# Substitutions in a minibinder directed at a bacterial acetyltransferase

The site on this bacterial acetyltransferase posed a mixed chemical problem. Its short strands and loops presented backbone groups that needed hydrogen-bond partners, with aliphatic side chains lying close to polar ones. A binder had to replace the water around the polar groups while covering the nonpolar surface. All structures and binding effects described here were computed, and no design was made or assayed.

Target sequence: MISSSRSGLSPIKLGNNVMVAQNVQIIGGNHAFNRTDLPMMFQGEGKQGPIVIENDVWLGASCIILTGVTIGEGAIIAAGSVVTKSVEPYSIVGGNPAKLIKKRENE

Starting binder, 74 residues: SSRYFITVDLTFPDKDGNPVTVRITVERPDGAPVSSEELKPVIDRAVDLAREKGLDVDNVPKISIQSRTVVEPN

Co-folded model of the target and the binder:
């Protein structure tokens, strides 16, 4: 597990049994855009948060995971997806922005 | 026969806020799906290297994970 915090917070937490397909990007940084009276390139860093990938997650090929999301245990991120919001456990999500496709069921 | 590799790029800001990327490439024993167990030590090595270079490793990094298969002709 990656740790970056002196007080126990980690910027990125990667659980066990996570499958990572080709060309996966995890984007930790952000840029400010809250002012419209100043060009964005001059506004500095935006809001950031830890990225948490729980156990038994499958990250599909060419997916992009944005700052501050938690991907719940057992979730599947379909190929090519852009995950902008946290994903509930055992959910299959896809698209840009990623949306719920279905919930996994044990058989 | 085939040879399999993973490359992990971590991008952290330096003291001036400029993005700097640390890259680690390792050869894999097979083409199985890449797992967090395989990635964690590679990521840890990349973080250690970033720290040695004086990068701001307390920032949330950009991570790029690439897997590659090289097919060798007979």
């Amino acid at each position: 597990m990656i740790s970056s915090s002196r007080s126990g917070l980690s910027p990125i937490k990667l659980g066990n049994n996570v499958m990572v397909a080709q060309n996966v990007q995890i984007i930790g940084g952000n840029h400010a855009f809250n002012r419209t009276d100043l060009p964005m390139m001059f506004q500095g860093e935006g809001k950031q948060g830890p990225i948490v990938i729980e156990n038994d997650v499958w990250l599909g090929a060419s997916c992009i995971i944005l700052t501050g999301v938690t991907i719940g245990e057992g979730a599947i991120i379909a190929a090519g997806s852009v995950v902008t919001k946290s994903v509930e456990p055992y959910s299959i999500v896809g698209g840009n922005p990623a949306k719920l496709i279905k919930k996994r069921e044990n058989e | 026969s085939s040879r399999y590799f993973i490359t992990v790029d971590l991008t952290f800001p330096d003291k001036d806020g400029n993005p700097v990327t640390v890259r680690i490439t390792v050869e894999r024993p097979d083409g199985a799906p890449v797992s967090s167990e395989e990635l964690k030590p590679v990521i840890d090595r990349a973080v250690d290297l970033a720290r040695e270079k004086g990068l701001d490793v307390d920032n949330v990094p950009k991570i790029s994970i690439q897997s590659r298969t090289v097919v060798e002709p007979n």

In the starting model, the binder's first helix lay against target residues Leu14 to Val20, while its third strand and the preceding loop ran along target residues Asn23 to Gly28. Each variant was built on, and compared with, the best design so far, termed the baseline. Substitutions always refer to the binder.

## 1. p.Ser64Asp

This substitution was predicted to be neutral. In the third strand, serine had hydrogen-bonded to target Gln25, whereas aspartate simply rested against it. That bond appeared dispensable, and the baseline stood.

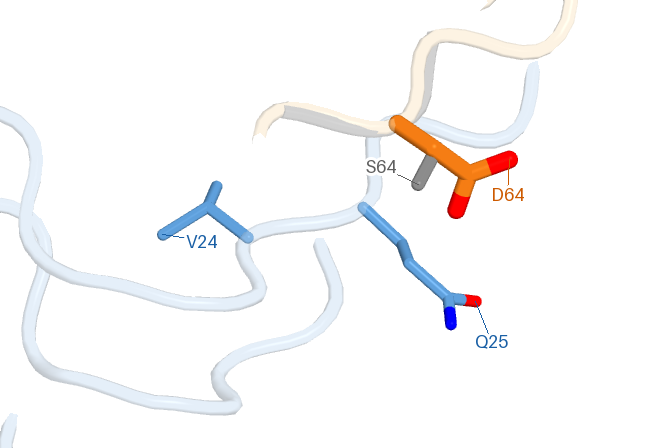
The p.Ser64Asp site with target Val24 and Gln25, showing the old side chain in gray, the new in orange and target residues in blue. The close-ups each come from a single predicted structure, whose polar contacts are dashed; the description keeps to bonds found in a majority of the models.

## 2. p.Lys40Arg

Arginine at this helical position scored about level with lysine and was not adopted. It kept the hydrogen bonds to target Asn16 and the backbone of Leu14 and Gly15, though not the packing against Leu14. Either long, cationic donor seemed to serve.

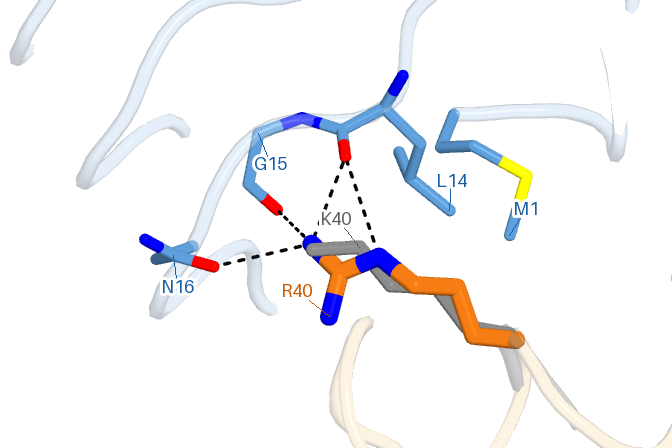
The p.Lys40Arg site with target Met1, Leu14, Gly15 and Asn16.

## 3. p.Gln66Asp

The variant was expected to be a stronger binder and became the baseline. In the third strand, glutamine had touched and hydrogen-bonded to target Asn23; aspartate bonded to that residue's backbone. A short carboxylate is a good acceptor for a backbone amide, which may explain the gain. Elsewhere, binder Leu39 reached target Leu14, and binder Ser64 lost its bond to target Gln25.

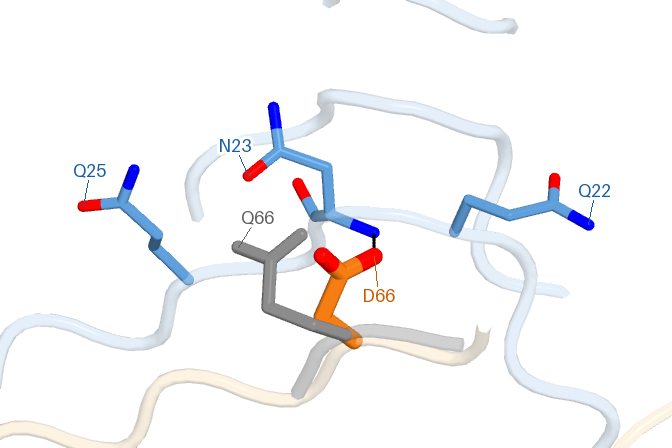
The p.Gln66Asp site with target Gln22, Asn23 and Gln25.

## 4. p.Ser67Leu

Leucine here was expected to reduce affinity and was discarded. Serine, in the third strand, had only grazed target Gln22, and leucine merely brushed Val20 through Asn23. Binder Asp66 lost its bond to the target Asn23 backbone, suggesting that the added bulk disturbed its neighbour without gaining a firm contact.

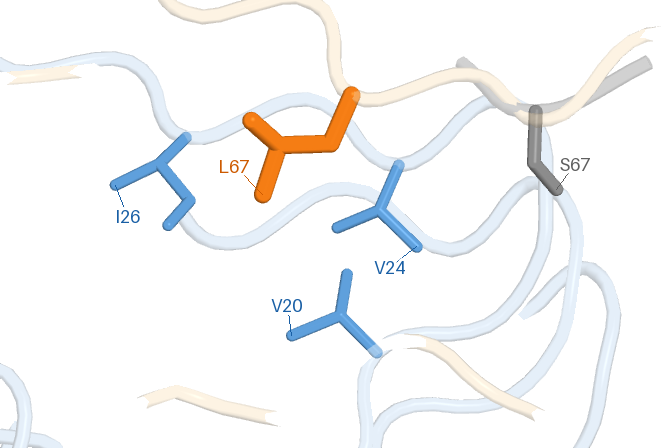
The p.Ser67Leu site with target Val20, Val24 and Ile26, the old binder superposed on the new pose.

## 5. p.Asn59Arg

This loop substitution was predicted to be helpful and was carried forward. Asparagine had hardly reached target Glu45 and Gln48, whereas the longer, positively charged arginine formed a salt bridge with Glu45, the likely source of the improvement. Binder Ser64 also regained its bond to target Gln25, while binder Leu39 lost contact with target Leu14.

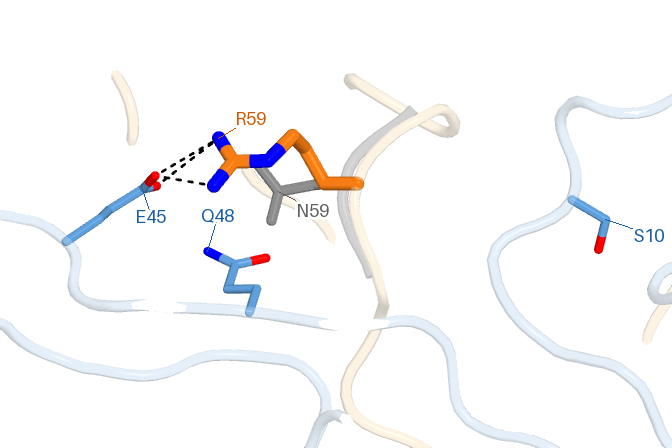
The p.Asn59Arg site with target Ser10, Glu45 and Gln48.

## 6. p.Ser36Glu and p.Val60Pro

The pair scored far below the baseline and was rejected. Helical Ser36 had nestled against target Leu14 and Val18, bonding to the backbone of Gly15, Asn17 and Val18, while loop residue Val60 had touched target Pro11 and Gly28. The variant could not be placed reliably. Glutamate may have crowded the serine's niche, or proline distorted the loop; their effects were not separated.

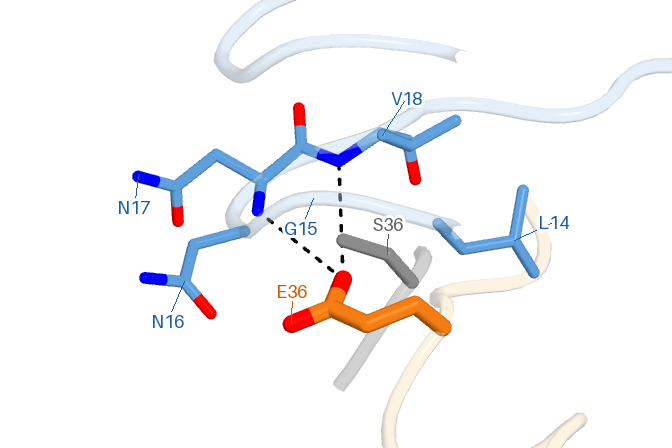
The p.Ser36Glu site with target Leu14, Gly15, Asn16, Asn17 and Val18.

## 7. p.Asp44Phe and p.Arg59Leu

Together these were expected to give a weaker binder, and neither was kept. Helical Asp44 had skimmed target Ile2, and phenylalanine found no consistent partner. Leucine at 59 gave up the salt bridge to target Glu45 for a faint contact with Pro11. Losing the charge pair was a plausible cause, although the phenylalanine may have contributed.

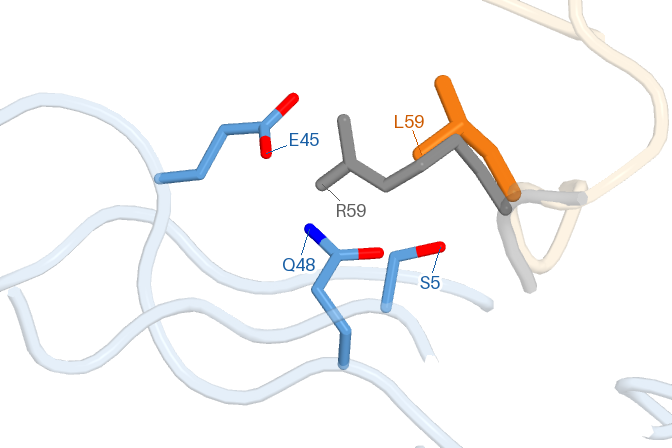
The p.Arg59Leu site with target Ser5, Glu45 and Gln48.

## 8. p.Leu39Pro and p.Ile65Thr

This combination was predicted to be very harmful and was dropped. Helical Leu39 and strand residue Ile65 had both leaned on target Val20, with Ile65 also pairing its backbone with target Asn23 and Val24. No dependable binding geometry emerged. Proline disrupts helices and threonine offers less nonpolar surface, so either could have been responsible.

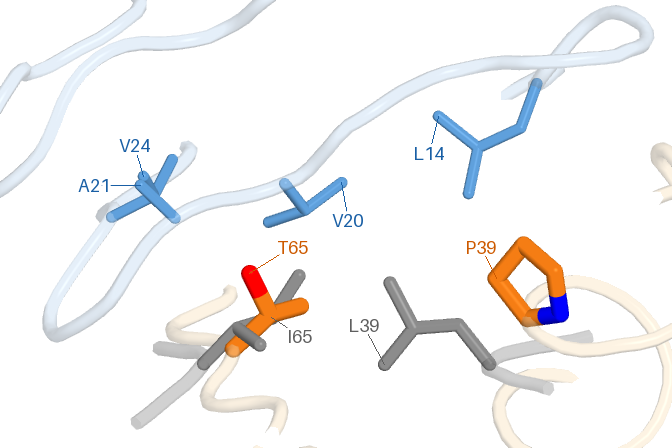
The p.Ile65Thr and p.Leu39Pro sites with target Leu14, Val20, Ala21 and Val24.

## 9. p.Ile63Asn

A large reduction in affinity was expected from this substitution, so the baseline remained. Isoleucine, in the third strand, had covered target Ile12 and Ile26 and hydrogen-bonded backbone to backbone with Ile26. With asparagine, the binder's placement became uncertain. Burying a polar amide against two aliphatic side chains probably cost too much.

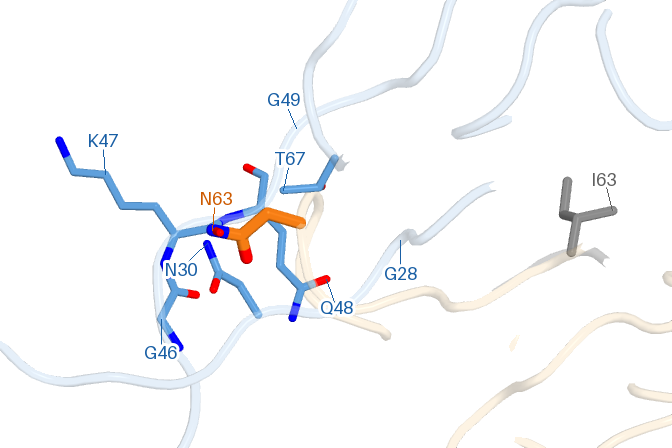
The p.Ile63Asn variant superposed on the earlier design's pose, with target residues including Gly28, Asn30 and Gly46 to Gly49.

## 10. p.Arg59His

Histidine was predicted to be harmless but no improvement, and arginine stayed. The salt bridge gave way to hydrogen bonds with target Glu45 and Gln48, plus packing against Glu45. Binder Val60 also met target Gln48, while binder Ser64 lost its bond to target Gln25. Hydrogen bonding could apparently stand in for the charge pair.

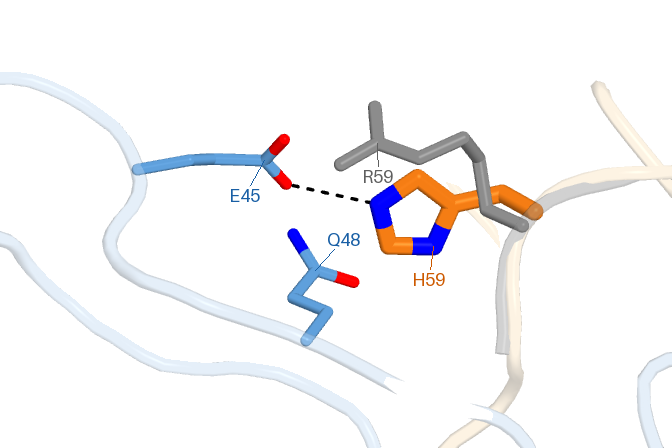
The p.Arg59His site with target Glu45 and Gln48.

## 11. p.Glu37Ser and p.Ser67Pro

This variant was expected to be a much weaker binder and was set aside. Helical Glu37 had bonded to the backbone of target Asn17, but the shorter serine made no lasting contact. Proline at 67 pressed against target Ala21 and Gln22, where serine had made only a glancing contact with Gln22. The lost bond, proline's constraint on the strand, or both might account for the decline.

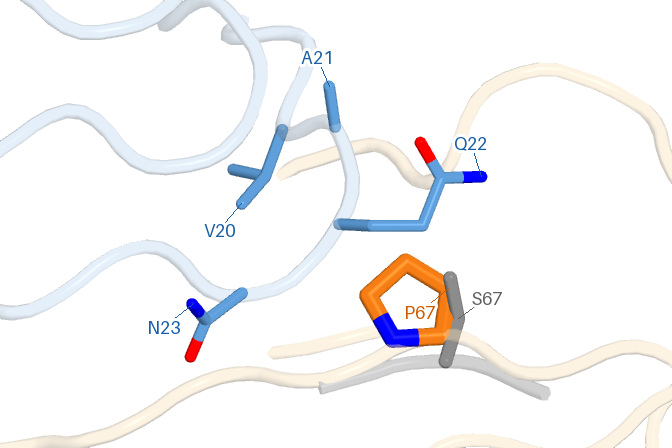
The p.Ser67Pro site with target Val20, Ala21, Gln22 and Asn23.

## 12. p.Ile63Leu and p.Ser64His

These adjacent strand substitutions were expected to enhance affinity, and both entered the baseline. Leucine preserved the packing against target Ile12 and Ile26 and the backbone pairing with Ile26. Histidine replaced serine's bond to target Gln25 with one to Asn23 and lay against both residues, while binder Lys62 took up a bond to target Gln25. The richer polar network offered an explanation, but neither substitution was tried alone.

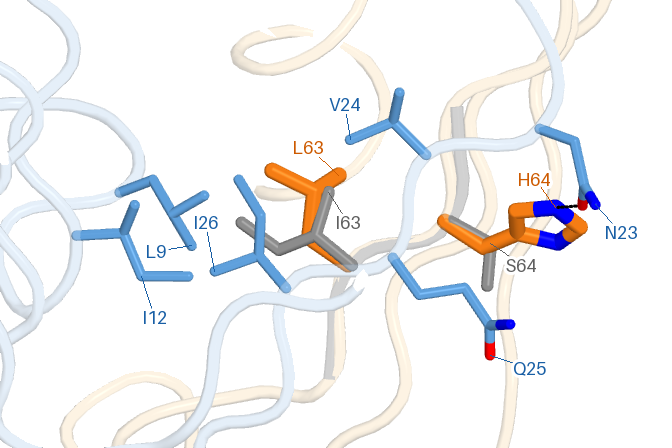
The p.Ile63Leu and p.Ser64His sites with target Leu9, Ile12 and Asn23 to Ile26.

## 13. p.Pro61Leu

Predicted affinity was essentially unchanged, and proline was retained. In this loop, leucine lost proline's contact with target Ile12 but extended the backbone bonding from target Gly28 to include Gly29. Binder Val60 shifted from target Gly28 to Ile12, and binder Asp44 met target Arg6. The gains and losses seemed to cancel.

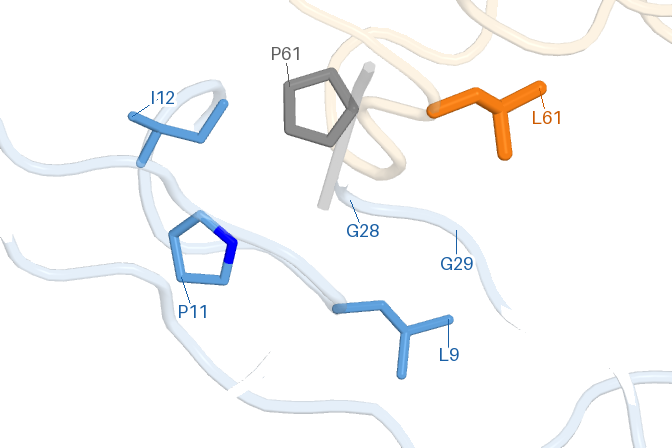
The p.Pro61Leu site with target Leu9, Pro11, Ile12, Gly28 and Gly29.

## 14. p.Val60Ile

The variant scored alongside the baseline and did not replace it. Valine had contacted target Gly28 and Ile51; the larger isoleucine spread across Pro11, Gly28, Gln48 and Gly49. Binder Lys62 lost contact with target Ile27, possibly offsetting the loop's wider coverage.

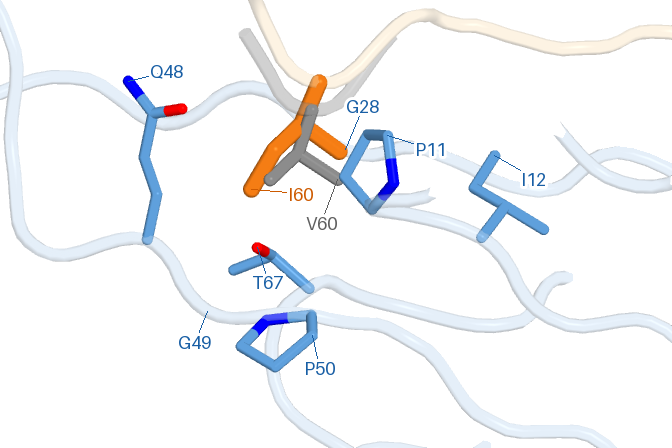
The p.Val60Ile site with target residues including Pro11, Ile12, Gly28, Gln48 and Gly49.

## 15. p.Ser35Met

Methionine, just before the first helix, was predicted to make little difference and was not kept. Serine had scarcely met target Val18, whereas methionine lay along Asn17, Val18 and Met19, and binder Val60 gained contact with target Gln48. The contacts did not explain the lack of benefit.

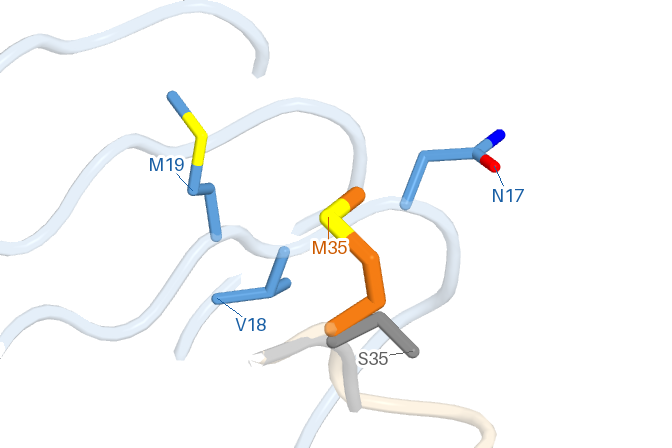
The p.Ser35Met site with target Asn17, Val18 and Met19.

## 16. p.His64Leu

This substitution was predicted to be harmful, and histidine stayed. Leucine still lay against target Asn23 and Gln25 but could not form histidine's hydrogen bond to Asn23. Binder Lys62 also lost its bond to target Gln25, although binder Leu39 regained contact with target Leu14. The two target amides seemed to prefer a polar neighbour.

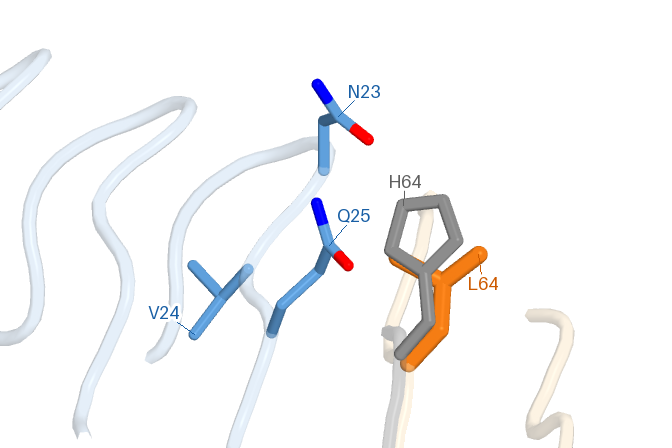
The p.His64Leu site with target Asn23, Val24 and Gln25.

## The resulting design

The best design was variant 12, carrying p.Asn59Arg, p.Ile63Leu, p.Ser64His and p.Gln66Asp. It was expected to be a much stronger binder than the starting design, and its interface was modelled with confidence.

Final binder: SSRYFITVDLTFPDKDGNPVTVRITVERPDGAPVSSEELKPVIDRAVDLAREKGLDVDRVPKLHIDSRTVVEPN

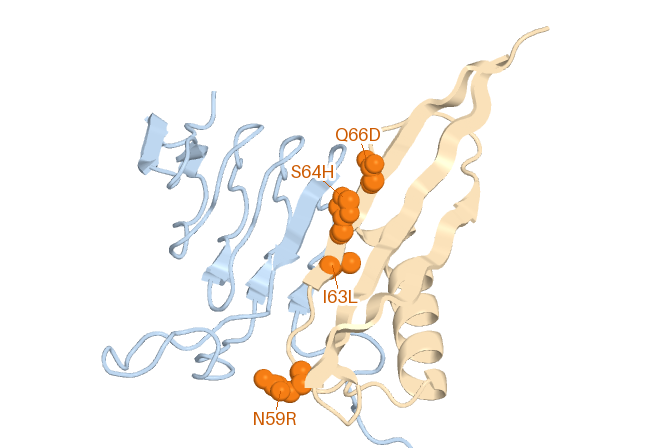
The final complex, with the target pale blue, the binder pale orange and side chains that differ from the start as orange spheres.

## What the predictions favored

The predictions favored a binder strand paired with the target backbone, with nonpolar and polar side chains alternating along it. Binder position 63 needed an aliphatic residue, isoleucine or leucine, over target Ile12 and Ile26, while binder Ile65 and Leu39 covered target Val20. Near target Asn23 and Gln25, the preferred binder residues were histidine at 64 and aspartate at 66, supported by Lys62. Binder position 59 was best served by arginine or histidine facing target Glu45. In the helix, binder Ser36, Glu37 and either lysine or arginine at 40 engaged the target backbone between Leu14 and Val18.

The predictions argued against asparagine at binder position 63 and leucine at 64 or 67, and larger nonpolar residues at 35, 60 or 61 brought no clear gain. Proline at 39, 60 or 67, glutamate at 36, serine at 37, phenylalanine at 44, leucine at 59 and threonine at 65 also warranted caution, although each appeared only within an unfavorable pair.